# Changing a minibinder against a Paenibacillus collagen-like protein

The target is a collagen-like protein from Paenibacillus, possibly a single domain of it.

Target sequence: MINSTALSFTAPSTINILETGFYHISWEVFPTAGNSAFGLFFDPDAGGPIAASLVLCSNYGSGAGNNPYQGQVIAQLTAGGTLTLNRIDNMGAQTLQASIGGGTPTVSASIVIEKLA

Starting binder: QHHKRLKPVYIMDQYGGTLPGPNGVPSEEDPDYTVEPGVIEVPEDASAAEVRRAVEEYREARRRQ

Predicted starting complex, target first:
Amino acid sequence: MINSTALSFTAPSTINILETGFYHISWEVFPTAGNSAFGLFFDPDAGGPIAASLVLCSNYGSGAGNNPYQGQVIAQLTAGGTLTLNRIDNMGAQTLQASIGGGTPTVSASIVIEKLA
Amino acid sequence: QHHKRLKPVYIMDQYGGTLPGPNGVPSEEDPDYTVEPGVIEVPEDASAAEVRRAVEEYREARRRQ
């Protein structure tokens, strides 16, 4: 079971925040194209009409493609909201790399989250 | 030795696919696209290095499946 006390996952990519608190969040993205930036977005009404807003200091970018990007942040998140990892400038979807070195599968994007005690 | 509490560390790994802007929807029906949620437990006082090591062990176990 993937549900827990602090957050849960709803397929395919929704992270639900179940407890208000401070979270350490790190992310990686492996894009094919450069001139991209990514960041974390928090939607306090869980996909309602209010647009998700950028989590301050979570966003990083680079001019280089075919290279991993990463960022991390400590942020307060409120119960009832959702967290996503997105391309910041909304210039269309960014294709991710799925393999390295002759077909070895790689993580194309990841989010690692822990609630701080 | 003191009693240690455990904390969850949540991992959301995506294999393939795309990342859209905040108003876009990921391609959830793309056959080459999967999202694998997971959770592991580490001691509350685990260092960043210890957490990183635990996450990599989780990923290695998933790859052997």

The site consists of target strands and nearby loops. The 65-residue binder lays its first strand along target residues S108 to E114, then runs a loop past target F38, L85, N86 and L96. Its second strand meets target F9, and its helix touches target V112.

Every structure and binding outcome here is a computational prediction, not a measurement. Each candidate makes one or more changes to the binder and is compared with the running best, initially the starting design.

## Q14A

Binder Q14 rests against target A109 and forms backbone hydrogen bonds with S108 and A109. What happens with alanine?

Result: Predicted affinity is about the same. The packing goes but the backbone bonds stay, suggesting that they matter more than the side chain. The change is not kept.

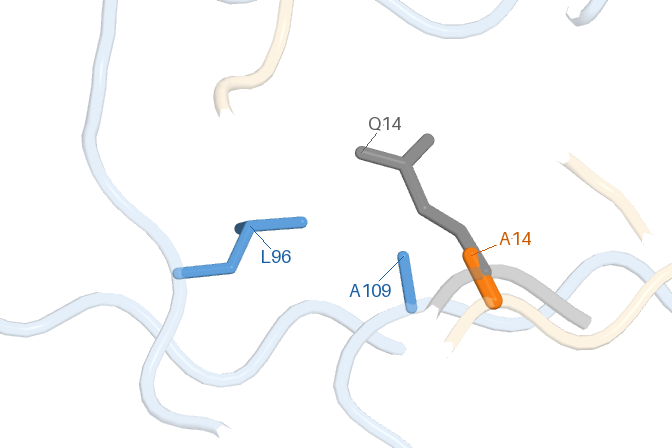
Q14A near target L96 and A109, with the old side chain gray, the new one orange and target residues blue. Dashes in these pictures mark polar contacts in a single prediction; the description keeps to bonds found in a majority of the models.

## Y10N, Y15S and P26H

Binder Y10 covers target S4, A6, L7 and I113, Y15 lies against T106 and V107, and P26 grazes S13. How do three polar replacements fare?

Result: This candidate is less likely to bind, by the model, and is dropped. N10 keeps its backbone bond to target I113 but packs only against L7. S15 trades packing for a hydrogen bond to the T106 backbone, and H26 has no steady contact. Lost aromatic surface is a plausible cause, though no change is isolated.

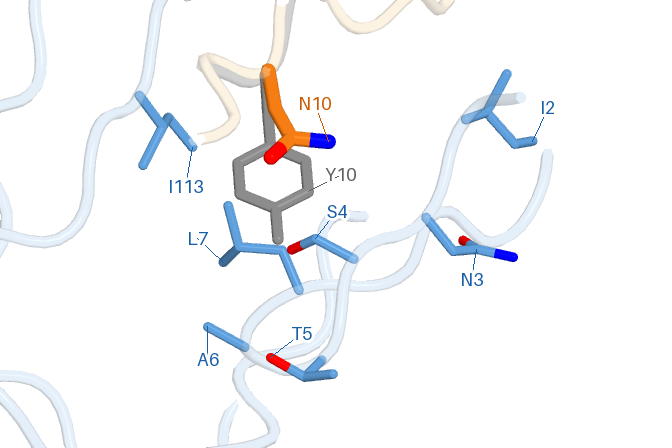
Y10N near target S4, A6, L7 and I113.

## G17R

Binder G17 hydrogen-bonds to target L96, backbone to backbone. What does arginine do here?

Result: It is expected to reduce affinity sharply, so glycine stays. The bond survives, but neighboring binder T18 loses its packing against target Q94 and T95. The loop may need glycine's small size or its unusual range of backbone angles.

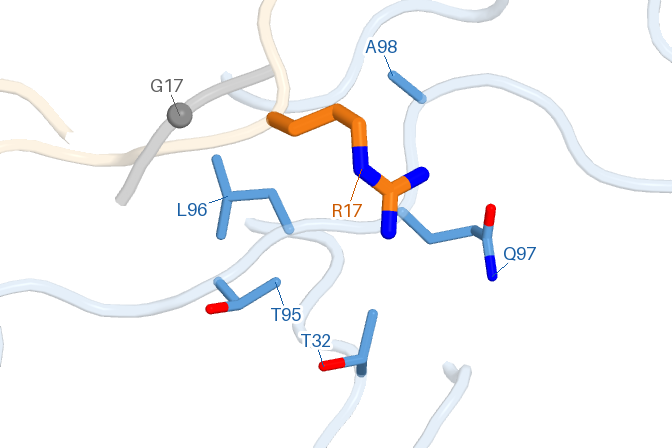
G17R near target T95, L96, Q97 and A98.

## P37T

Binder P37, in the second strand, sits against target F9. How does threonine compare?

Result: The change is predicted to improve binding, and this candidate becomes the running best. T37 touches the same F9, so the contacts do not explain the gain. Proline lacks a backbone NH and suits strands poorly, so removing it may steady this one.

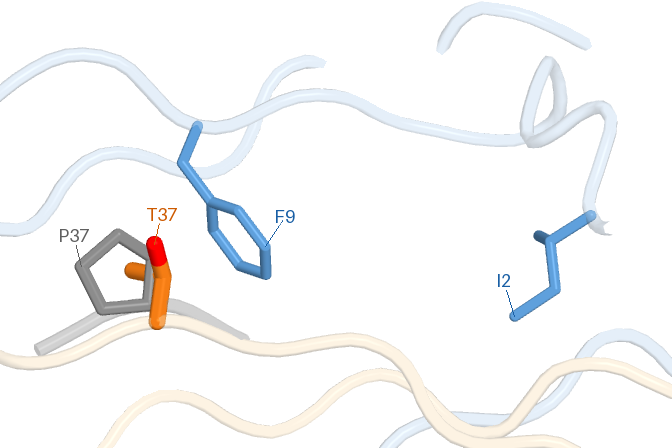
P37T near target I2 and F9.

## Y15F, L19N and I40K

Binder Y15 touches target T106 and V107, L19 nestles among V29, F38, L85 and L96, and I40 has no steady contact. What follows from changing all three?

Result: Predicted affinity is much lower, and the set is discarded. F15 keeps its contacts and K40 stays clear of the target. N19 hydrogen-bonds to the backbone of target L85 and R87 but no longer packs against V29 or L85. Burying a polar amide in this greasy pocket is the likeliest cost, though it is not tested alone.

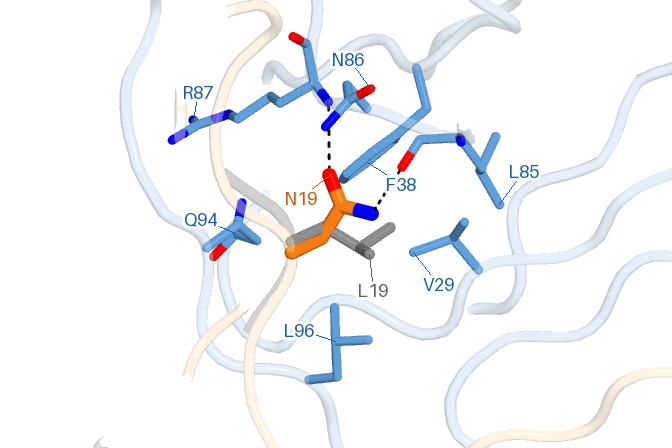
L19N among target V29, F38, L85, R87 and L96.

## V55K

Binder V55, on the helix, meets target V112. What if it becomes lysine?

Result: The change is computed to be unfavorable, so valine remains. K55 still reaches V112, but a charged group probably suits this hydrophobic contact less well.

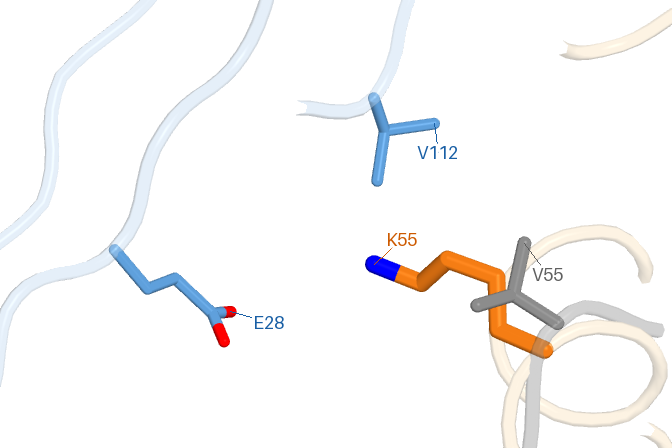
V55K near target E28 and V112.

## T37Y

Binder T37 leans on target F9. What does an aromatic ring do in its place?

Result: Predicted binding is essentially unchanged, and T37 stays. Tyrosine keeps the F9 contact and adds a hydrogen bond to the target P12 backbone. That two such different residues perform alike fits the idea that removing proline is what counts.

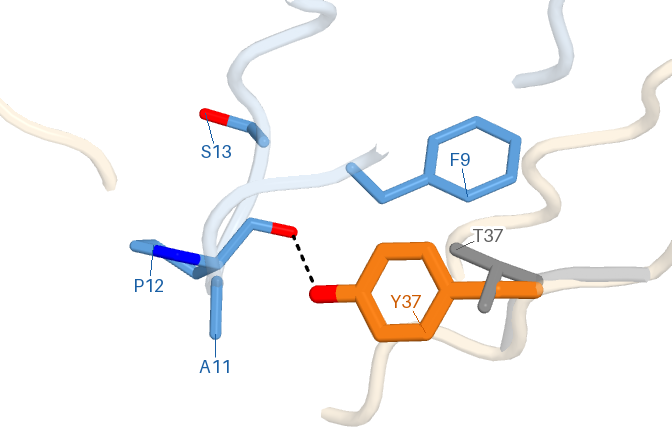
T37Y near target F9 and P12.

## L19V

Binder L19 occupies the pocket formed by target V29, F38, L85 and L96. How does the shorter valine fare?

Result: Expected affinity holds about level, and leucine is retained. V19 gives up target V29 and L85, keeps F38 and L96, and adds N86. The pocket apparently tolerates a smaller hydrophobic group.

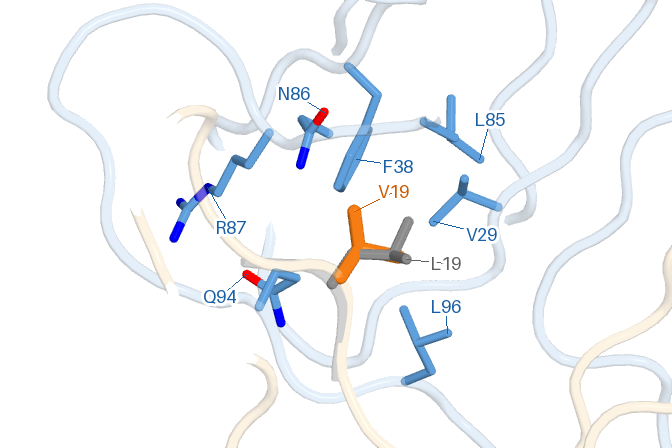
L19V among target V29, F38, L85, N86 and L96.

## E41D

Binder E41 touches target I2. What happens when this acid is shortened?

Result: The model finds binding about equally likely, so E41 remains. D41 has no steady target contact, which suggests that touching I2 contributes little.

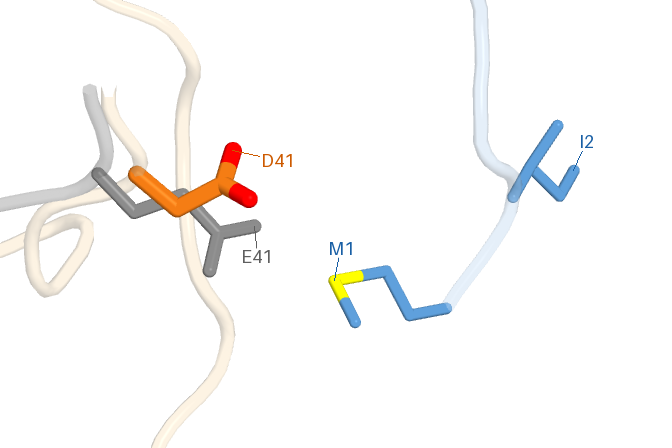
E41D near target M1 and I2.

## P8F, T18A and G21Q

Binder P8 brushes target I113 and E114, T18 lies along A93, Q94 and T95, and G21 hydrogen-bonds to N86 through its backbone. How does the trio fare?

Result: These changes are predicted to impair binding severely and are set aside. The binder shifts on the target. F8 meets target S4 and Q21 keeps the N86 bond, but A18 only skims threonine's former partners. That lost packing may contribute, although the shift makes the cause hard to assign.

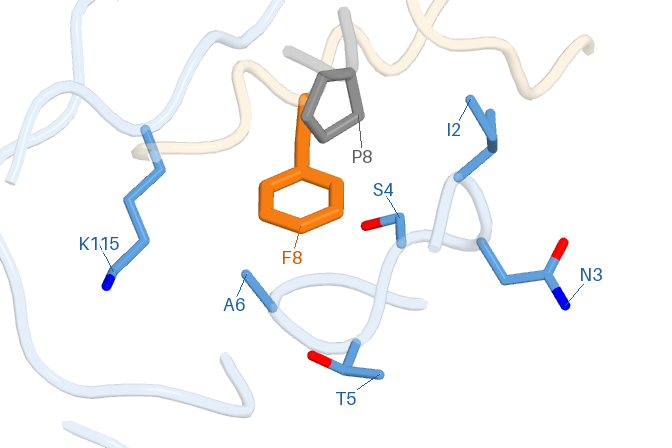
P8F near target I2, S4 and A6.

## I11M, G17Y and T18M

Binder I11 lightly touches target F9, I111 and V112, G17 bonds to the L96 backbone, and T18 contacts A93, Q94 and T95. What do larger side chains bring?

Result: The candidate is far less likely to bind, by the model, and is not kept. M11 packs against target V112 and Y17 against A98, while M18 holds only A93. As with G17R, glycine's replacement comes with lost packing at Q94 and T95, though here the other changes could also be responsible.

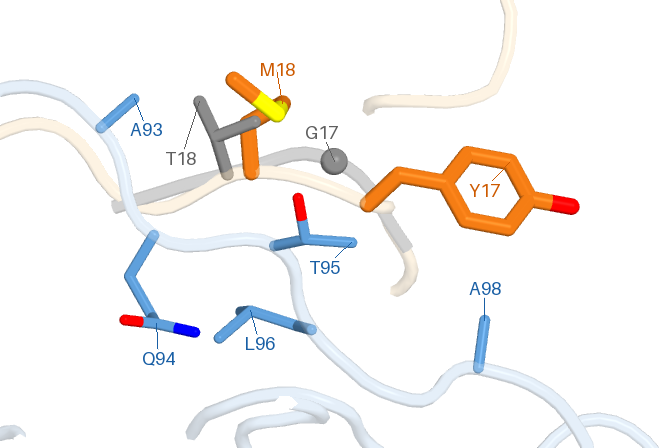
T18M and G17Y near target A93, Q94, T95, L96 and A98.

## Y15L

Binder Y15 spans target T106 and V107. How does leucine compare?

Result: The change is computed to be roughly neutral, and tyrosine stays. L15 touches only V107, so a hydrophobic contact there may suffice without a ring.

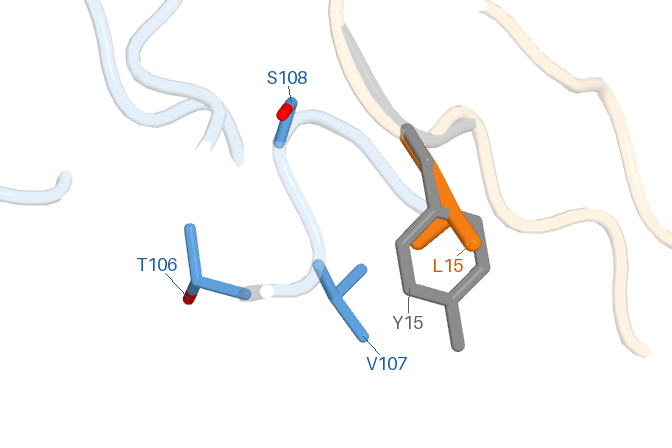
Y15L near target T106, V107 and S108.

## V9Y, L19F and G38W

Binder V9 grazes target V112, I113 and E114, L19 sits in the pocket by F38 and L96, and G38 is just within reach of F9. What do three aromatics do?

Result: They are expected to reduce affinity greatly, and none is carried forward. Y9 hydrogen-bonds to target E114, W38 still hardly touches F9, and F19 adds contacts with N86 and A109. However, binder P20 and G21 lose their backbone bonds to target N86. The ring at 19 may crowd the loop, though either other change could contribute.

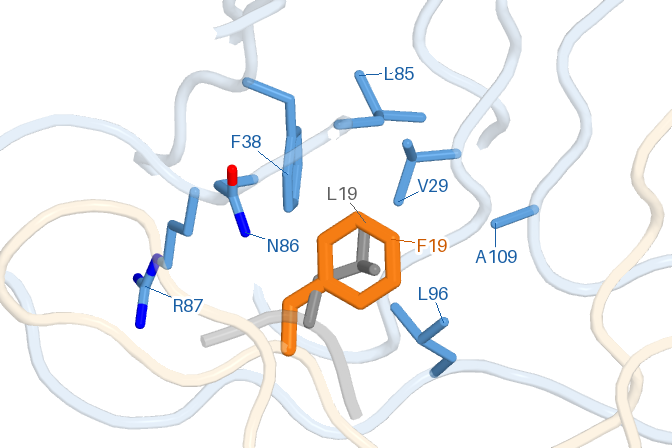
L19F among target V29, F38, L85, N86, L96 and A109.

## Y10K, P22S and E41I

Binder Y10 covers target S4, A6, L7 and I113, P22 rests on F41 and N86, and E41 touches I2. How does this combination fare?

Result: Predicted affinity is far lower, leaving the running best in place. K10 retains only its backbone bond to target I113. S22 packs against target F41 and I88 and bonds to the backbone of R87 and N90, while I41 has no steady contact. Losing the tyrosine's packing is again a plausible cause, though not an isolated one.

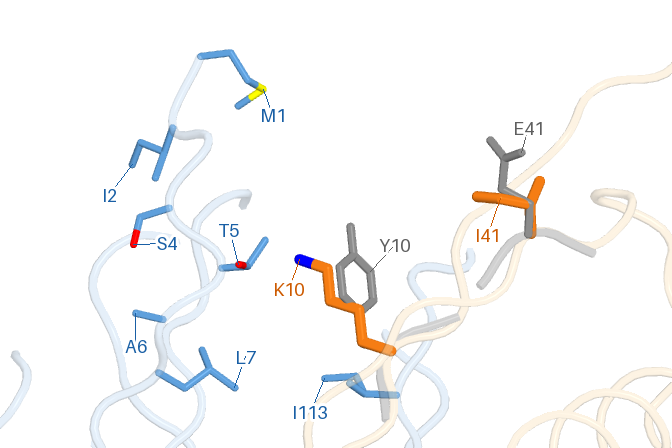
Y10K and E41I near target I2, S4, A6, L7 and I113.

## V39A, E41R and V51I

Binder V39 skims target S4, E41 contacts I2, and V51 brushes E114. What happens when all three change?

Result: Predicted binding hardly moves, and the changes are left behind. A39 has no steady contact, R41 still meets target I2, and I51 remains marginal. These positions seem peripheral, even with a charge reversed.

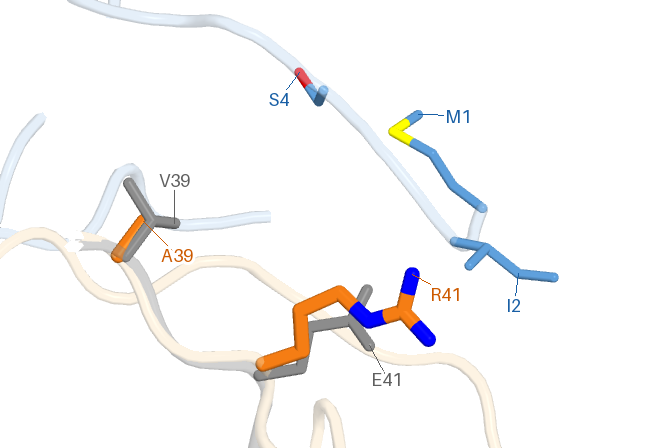
E41R and V39A near target M1, I2 and S4.

## G16N, L19I and G21D

Binder G16 and G21 hydrogen-bond through their backbones to target S108 and N86, respectively, and L19 fills the hydrophobic pocket. What comes of changing these loop residues?

Result: Together they are expected to enhance affinity, giving a new running best. Both bonds persist. N16 adds packing against target A98, and I19 trades V29 for N86. D21 lies against target R87, N90 and G92 and hydrogen-bonds to the backbone of M91 and G92, while binder N23 gains a bond to N90. Aspartate may anchor the loop by accepting bonds from backbone NH groups, but the credit cannot be divided among the three changes.

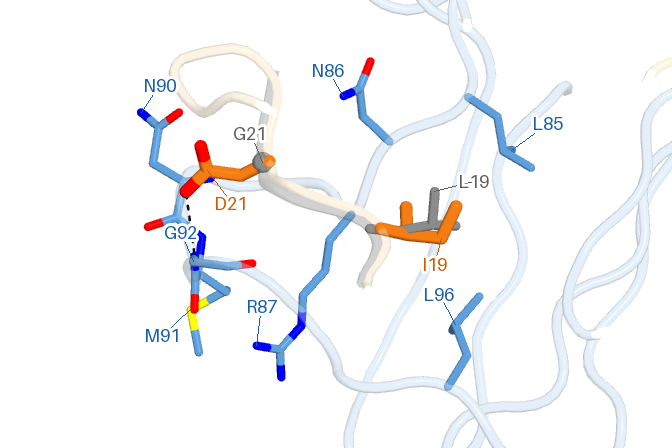
L19I and G21D near target L85, N86, R87, N90, M91, G92 and L96.

## The best design

The best design overall carries G16N, L19I, G21D and P37T. Its modelled interface is confident, and it is predicted to bind far better than the starting design.

Final binder: QHHKRLKPVYIMDQYNGTIPDPNGVPSEEDPDYTVETGVIEVPEDASAAEVRRAVEEYREARRRQ

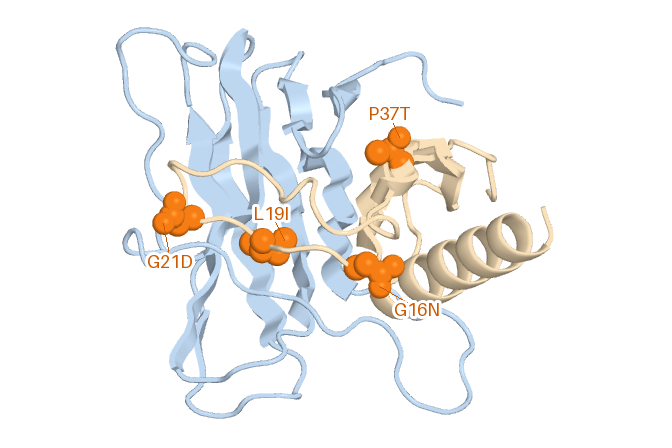
The final complex, with the target pale blue, the binder pale orange and the changed side chains as orange spheres.

## What this target wants

The predictions favor a binder strand whose backbone pairs with target S108, A109, I111 and I113. Along it, they support tyrosine at binder position 10, covering target A6, L7 and I113, and a hydrophobic residue at 15 against V107. Binder M12 and the salt bridge from binder K7 to target E114 also belong to this interface, but are never varied.

In the binder's loop, the predictions favor glycine at 17, threonine at 18 and an aliphatic residue at 19 for the pocket by target F38 and L96. The best combination joins I19 with N16 and D21, the latter bonding to the target's M91 and G92 backbone. Elsewhere on the binder, threonine or tyrosine is preferred to proline at 37, and valine to lysine at 55.

The clearest things to avoid, by the model, are arginine at binder position 17 and lysine at 55. Polar residues at 10, and asparagine or phenylalanine at 19, are also suspect, though they appear only alongside other changes. Extra contacts alone do not ensure better predicted binding, particularly when the loop loses its existing hold on the target.